The target is a bacterial protein of the RidA family. The site lies mainly along a helical surface and extends onto neighbouring strands and a loop, mixing nonpolar side chains with acidic and basic ones. The binder is an antibody Fv, numbered sequentially along each chain.

Target sequence: MSQGVRVKDTLYISGQFSHDMQGEFIGAGDIERQTQQTLDNLDRVLAGFGAERSNLAYVEIYLTDVQAHFEPCVALFKRYVGAHRPAGSLIGVTGLASPEQLVEISAIAHLN

Starting binder: VH: QITLKESGPTLVKPTQTLTLTCTVSGFSLSYYDIHWIRQPPGKALEWLGVILSYGETYYNAAFMSRLTITKDNSKNQVVLTMNNMDPVDTATYYCAREELWANYIDYWGQGTLVTVSS VL: DIQMTQSPSSLSASVGDRVTITCKASQDINNGVAWYQQKPGKAPKLLIYDASTRATGVPDRFSGSGYGTDFTFTISSLQPEDIATYFCQQTYDGVSTFGQGTKLEIK

Structure prediction before any mutation:
Amino acid sequence: MSQGVRVKDTLYISGQFSHDMQGEFIGAGDIERQTQQTLDNLDRVLAGFGAERSNLAYVEIYLTDVQAHFEPCVALFKRYVGAHRPAGSLIGVTGLASPEQLVEISAIAHLN
Amino acid sequence: QITLKESGPTLVKPTQTLTLTCTVSGFSLSYYDIHWIRQPPGKALEWLGVILSYGETYYNAAFMSRLTITKDNSKNQVVLTMNNMDPVDTATYYCAREELWANYIDYWGQGTLVTVSS
Amino acid sequence: DIQMTQSPSSLSASVGDRVTITCKASQDINNGVAWYQQKPGKAPKLLIYDASTRATGVPDRFSGSGYGTDFTFTISSLQPEDIATYFCQQTYDGVSTFGQGTKLEIK
């Protein structure tokens, strides 16, 4: 599964989660640390395609415990996008691929 | 329970500076954007500005030259400062919370009437 | 800037009547409208968001509809406690803009 795929001016970005540059999971039990690392990884994928966070058009945020994690997760995401506000959904799930994973963010971006 | 409460002077003389404090409870200022909105007696609501959860501010262009919004997350306080008050600034002043995901106001303070007169 | 033009500015109706209030946006704002009730001497209270979604605890007689530029707020059967001024707000961007308000009175 690619980190992202460009089709003409549209980027399809695979779900990002909290791993470091060595592939090690970061922030077990810590929604704020996981969210920030997830956003850093999203930002890296965008940069690799010559895009930036203002190019985000649509995001999906997946949480394993919406009631506990909604507020800190959304607040960090709003800070990340700043004045730019993409469309999106926030979705509760029973689990994600990594055992300690609390959050995953997938996205679609538009160049120009 | 979620509450917002405005406090400060109810009478201000022309040219003076108004300072209002919004004290919040039941939620964190670290997560929520807070708006200031006023209503002259018998008139429509006027949006003054917003302070975002991370501290950036945006102001209505009509007021931005004399308006400042600040906050202290640890004290649960948002402060409105408005310079050079004029009798036309007589209004009820509200602080209000923006819903976390969407751009609508989900909770309003009770409001405080500020009268500007000689 | 997005302008919200609300009408009528006032209206008078009897208990049991259907009441309709409209807002028109100066540009397409999708479903980005909220509706507020402000009873005399009180703070506004959210009734409807995203054009048609009732806020928690809001009675079924209150409803909203619309998409794009034209939005409607309806009270299906007016009650005595519904005496208030009603405001629309555009919620499309971060700059809150309110309609002028509609003062509702009971005959």

All structures and binding effects here were computed, not measured, and may be mistaken. Each trial was built on and compared with the parent sequence, meaning the best design up to that point.

Trial 1 made heavy-chain W101V, and the binder's predicted hold on the target was weaker. This CDR-H3 tryptophan had lain against target I61, V74, G88, S89 and L90, spanning helix and strands. With valine, the binder could not be placed reliably. A small branched side chain probably could not cover the surface that the broad indole ring had buried.

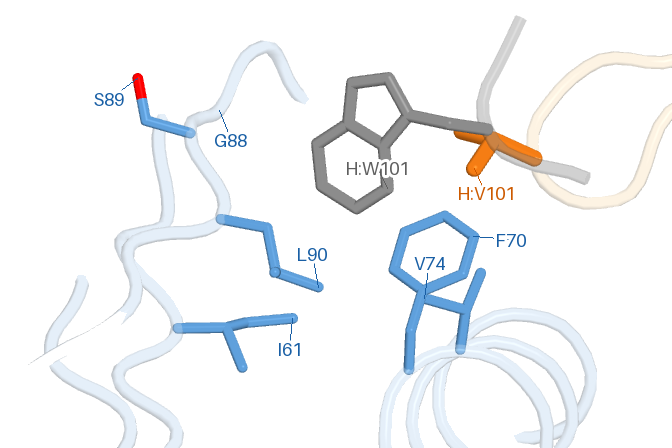
Heavy-chain W101V is shown with target I61, F70, V74, G88, S89 and L90, with the old side chain gray, the new one orange and target residues blue. These views use one predicted model apiece and draw its polar contacts as dashes; only those that persist from model to model count as bonds in the text.

Trial 2, heavy-chain L100D, was a large predicted setback. The leucine, also in CDR-H3, had rested on target F70, E71 and V74 while its backbone hydrogen-bonded to K78. The variant gave no trustworthy model, but I would expect a carboxylate to be costly against nonpolar residues and beside a glutamate.

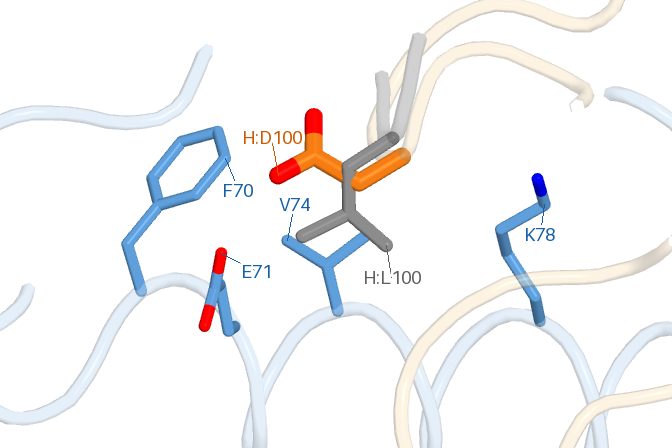
Heavy-chain L100D is shown with target F70, E71, V74 and K78.

Under heavy-chain L100R, in trial 3, interaction with the target was predicted to be disfavoured. Again no dependable arrangement emerged. Arginine's long aliphatic stem and positive charge might suit the neighbourhood of target E71 better than aspartate did, yet neither charged residue made up for leucine's hydrophobic fit.

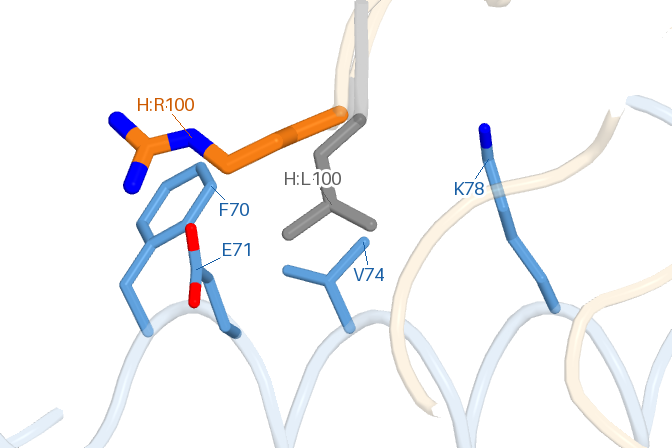
Heavy-chain L100R is shown with target F70, E71, V74 and K78.

Trial 4 set heavy-chain E99Y against the parent sequence, and predicted binding was a tie. The CDR-H3 glutamate had only grazed target K78, and tyrosine merely brushed K78 and F70. Heavy-chain W101 picked up packing against target F70 without evident benefit, and the change was not kept.

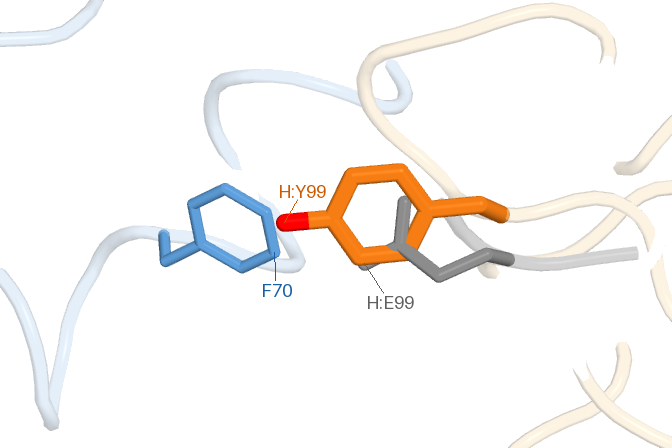
Heavy-chain E99Y is shown with target F70.

With heavy-chain E99D+A102Y, in trial 5, the modelled complex seemed more tightly bound. Position 99 went from a glancing contact with target K78 to a backbone hydrogen bond with it, while position 102, further along CDR-H3, made no consistent contact before or after. The loop may have settled more favourably, but this trial could not divide the credit. Both changes entered the parent sequence.

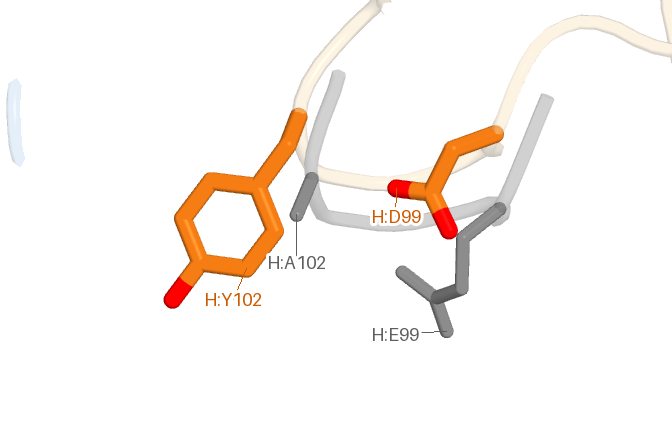
Heavy-chain E99D+A102Y is shown, with no target residue near enough to draw.

In trial 6, the binder with heavy-chain Y31I was predicted to underperform the parent sequence by a wide margin. The CDR-H1 tyrosine had stretched across target E71, P72 and A75, whereas isoleucine reached only E71. Hydrophobicity alone was apparently insufficient on this part of the helix, which seemed to call for the reach and flat face of a ring.

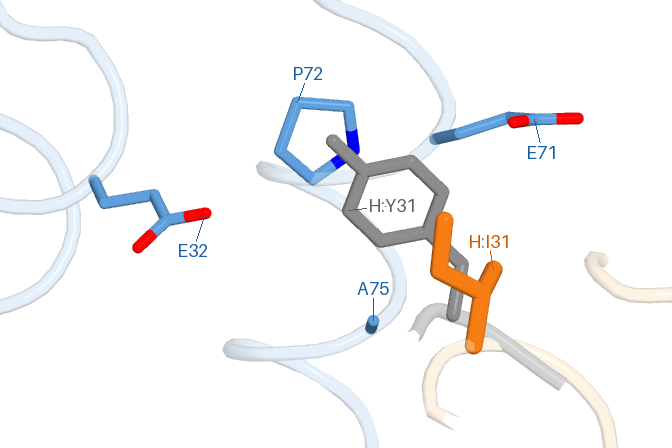
Heavy-chain Y31I is shown with target E32, E71, P72 and A75.

In the heavy-chain Y102H variant of trial 7, the computed hold on the target was weaker. Neither residue touched the target consistently, so the contacts did not explain the loss. The tyrosine may have helped support the shape of CDR-H3.

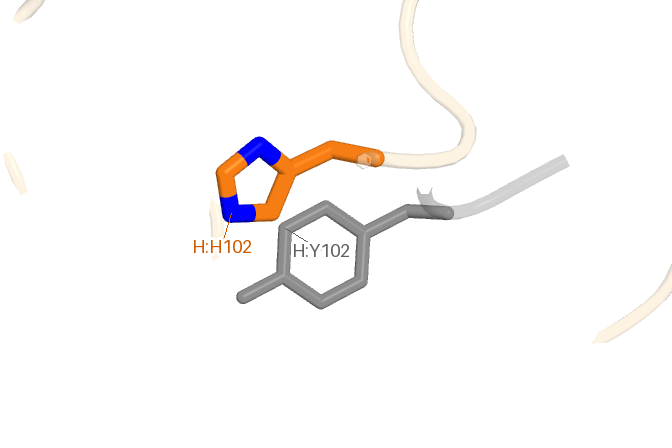
Heavy-chain Y102H is shown, with no target residue near enough to draw.

Trial 8, heavy-chain Y54A+L100I, amounted to a large setback in predicted binding. In the parent sequence, Y54 of CDR-H2 leaned on target R79, and L100 nestled against target F70, E71, V74 and A75. The variant's placement was uncertain. Alanine removed a ring, and isoleucine moved a branch closer to the backbone. Either could have spoiled the fit, and their effects could not be separated.

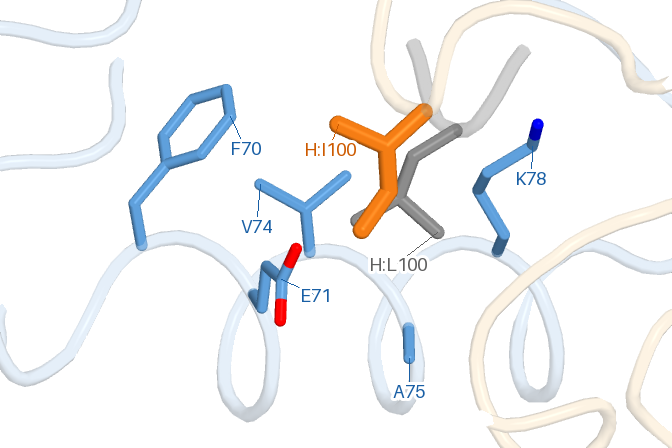
Heavy-chain L100I is shown with target F70, E71, V74, A75 and K78.

Under heavy-chain Y31F+D33G, in trial 9, the modelled interaction was disfavoured. Phenylalanine preserved the packing on target E71, P72 and A75, but glycine gave up the CDR-H1 salt bridge to target K78, and heavy-chain L100 lost touch with A75. New salt bridges, from heavy-chain E56 to target R79 and from heavy-chain E98 to target R85, did not compensate. I suspect the missing aspartate, although neither change was tested alone.

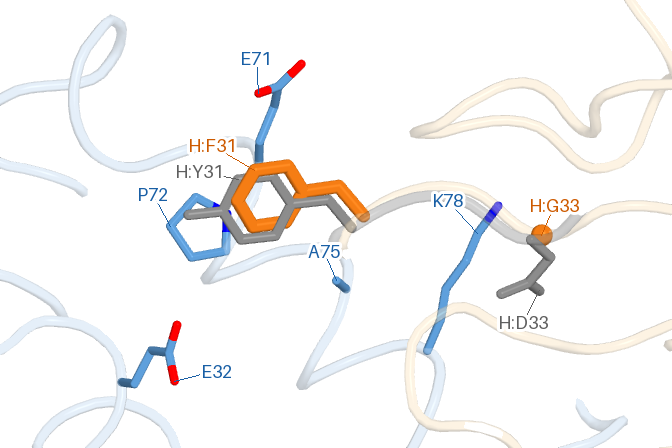
Heavy-chain Y31F+D33G is shown with target E32, E71, P72, A75 and K78.

Trial 10 compared heavy-chain Y32N with the parent sequence, and the predicted advantage went to the parent. This CDR-H1 tyrosine had both packed against target E71 and hydrogen-bonded to it. Asparagine can form hydrogen bonds too, but it was probably too short, as it scarcely reached E71. Heavy-chain L100 also lost its packing on target A75.

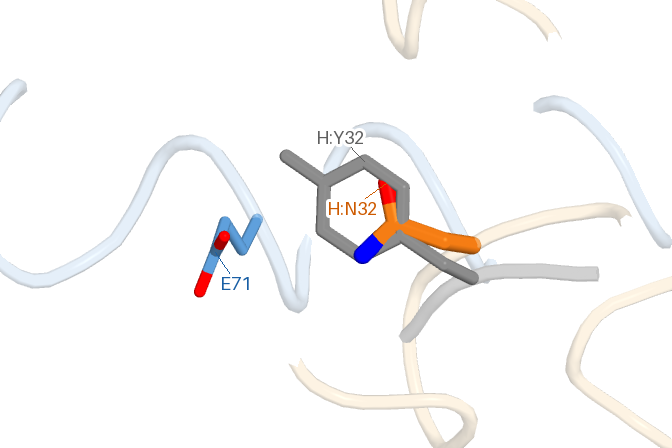
Heavy-chain Y32N is shown with target E71.

With heavy-chain D99A, in trial 11, the modelled complex seemed about as tightly bound as before. The backbone hydrogen bond to target K78 faded to a marginal contact at no clear cost. That suggested a tolerant position, and hinted that heavy-chain Y102 had mattered more in trial 5. The parent sequence kept its aspartate.

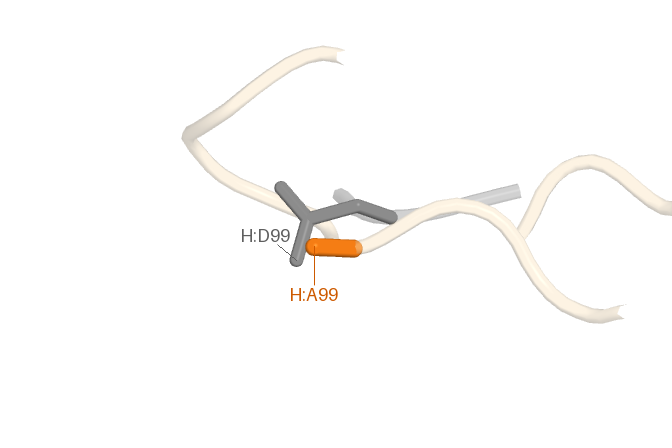
Heavy-chain D99A is shown, with no target residue near enough to draw.

In trial 12, the binder with heavy-chain Y31K fell far short of the parent sequence in predicted binding. No reliable pose remained to compare with the tyrosine's packing on target E71, P72 and A75. Lysine might look attractive beside a glutamate, but a flexible charged chain was presumably a poor substitute for the ring.

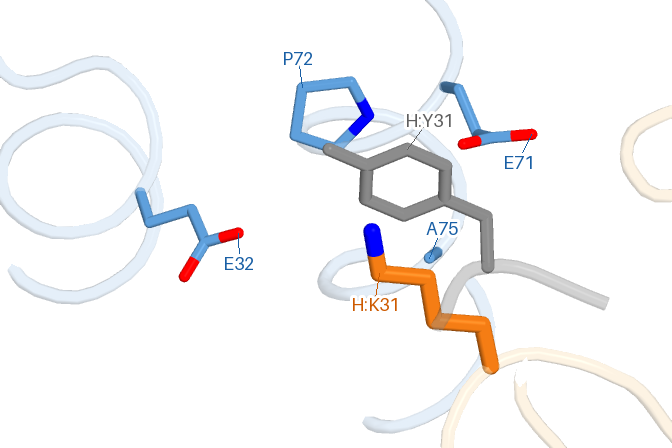
Heavy-chain Y31K is shown with target E32, E71, P72 and A75.

In the light-chain N30D variant of trial 13, the binder's predicted hold was stronger. This CDR-L1 position made no lasting contact with the target in either form, so direct contacts offered no explanation. Longer-range attraction to basic target residues such as R85 was one possibility. The change was carried forward.

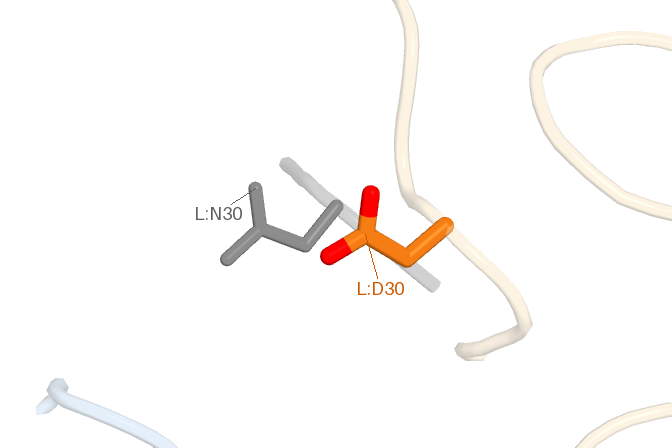
Light-chain N30D is shown, with no target residue near enough to draw.

Trial 14, heavy-chain Y31H+Y54R, came out as a large computed setback. The tyrosines had covered target E71, P72 and A75 from position 31 and target R79 from position 54, and without them the binder found no convincing position. Histidine offered a smaller, more polar ring, while arginine may have been repelled by R79. The loss could not be assigned to either alone.

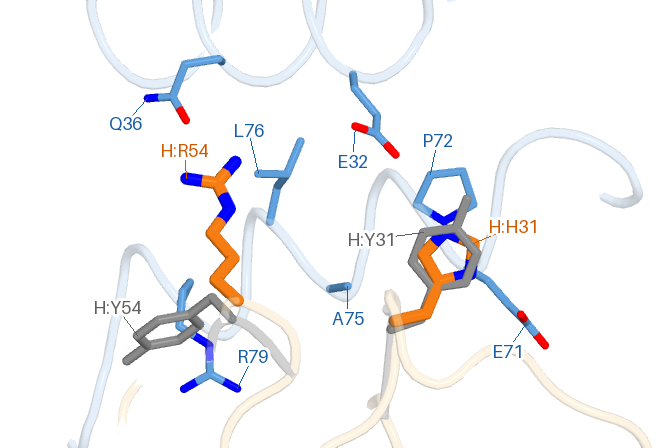
Heavy-chain Y31H+Y54R is shown with target E32, Q36, E71, P72, A75, L76 and R79.

Trial 15 repeated heavy-chain Y102H, now alongside light-chain D30, and the interaction was predicted to be disfavoured. Tyrosine and histidine each just skimmed target K78, leaving the difference unexplained. The same result in both backgrounds strengthened the case for an indirect role for the tyrosine.

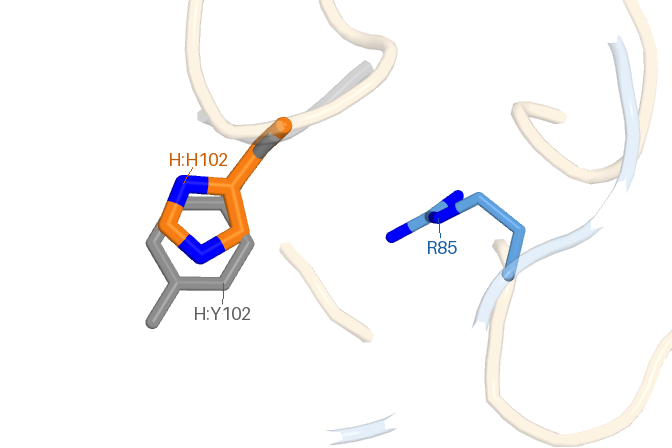
Heavy-chain Y102H is shown with target R85.

Trial 16 weighed heavy-chain W101L against the parent sequence, and the parent had the advantage in predicted binding. Leucine packed against target F70 and V74 on the helix but gave up I61, G88, S89 and L90 on the strands. Taken with the valine result, this suggested that the position needed a side chain large enough to span both surfaces.

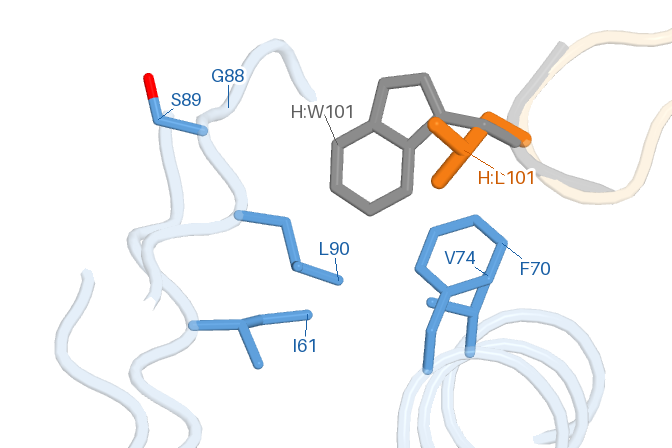
Heavy-chain W101L is shown with target I61, F70, V74, G88, S89 and L90.

With light-chain Y92D, in trial 17, the modelled complex seemed more tightly bound. The CDR-L3 tyrosine had lightly touched target A83 and R85, and aspartate only brushed A83, so the contacts did not account for the gain. A negative charge near target R85 may have improved the electrostatics. The change joined the parent sequence.

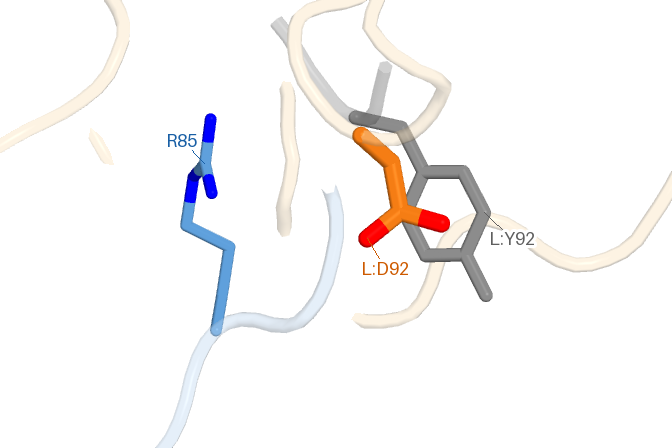
Light-chain Y92D is shown with target R85.

In trial 18, the binder with light-chain G94Y was predicted to outbind the parent sequence. Glycine had made no stable contact from this CDR-L3 position, whereas tyrosine lay against target G82 and A83. Such small loop residues leave the backbone accessible, which probably let the ring approach closely and extend the interface. The change was kept.

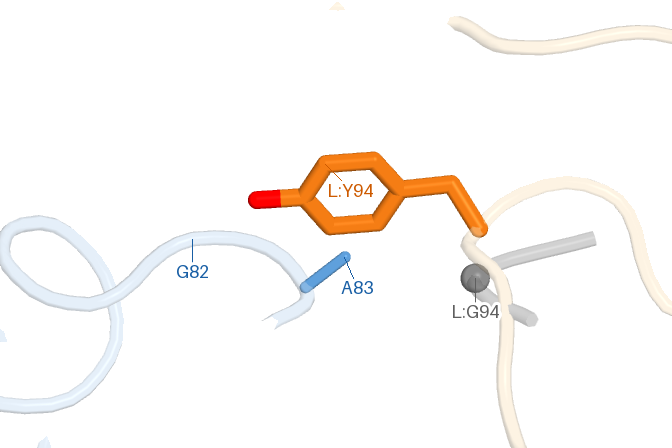
Light-chain G94Y is shown with target G82 and A83.

That variant was the best overall, carrying heavy-chain E99D+A102Y and light-chain N30D+Y92D+G94Y. It was predicted to bind far better than the starting design, and its interface was modelled with confidence. In that model, target R85 formed a salt bridge with light-chain D92 and a hydrogen bond with light-chain N31, while target K78 formed salt bridges with heavy-chain D33 and E98.

Final binder: VH: QITLKESGPTLVKPTQTLTLTCTVSGFSLSYYDIHWIRQPPGKALEWLGVILSYGETYYNAAFMSRLTITKDNSKNQVVLTMNNMDPVDTATYYCAREDLWYNYIDYWGQGTLVTVSS VL: DIQMTQSPSSLSASVGDRVTITCKASQDIDNGVAWYQQKPGKAPKLLIYDASTRATGVPDRFSGSGYGTDFTFTISSLQPEDIATYFCQQTDDYVSTFGQGTKLEIK

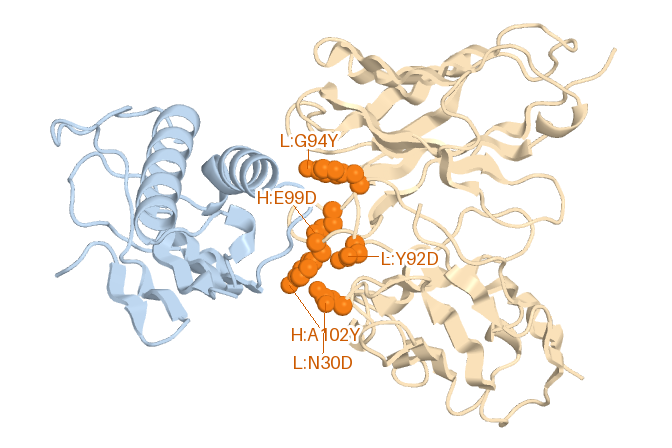
The whole final complex is shown with the target pale blue, the binder pale orange and the side chains that differ from the start as orange spheres.

For this target, the predictions favoured a closely fitted aromatic and hydrophobic core from the heavy chain. That meant tryptophan at 101 to reach from helix to strands, leucine at 100 against target F70 and V74, a tyrosine ring at 31 over target P72 and A75, and tyrosine at 32 to bond with target E71. Heavy-chain Y54 on target R79 and heavy-chain D33 on target K78 also looked worth keeping, though each was changed only in combination. Heavy-chain position 99 was tolerant, while 102 did better with tyrosine than histidine despite hardly meeting the target.

Around that core, the predictions favoured acidic residues facing target K78 and R85, aspartates at light-chain 30 and 92, and a tyrosine at light-chain 94 over the target's G82 and A83. They argued against putting a charge at heavy-chain 100, trading the ring at heavy-chain 31 for an aliphatic or charged side chain, and shrinking heavy-chain Y32 or W101.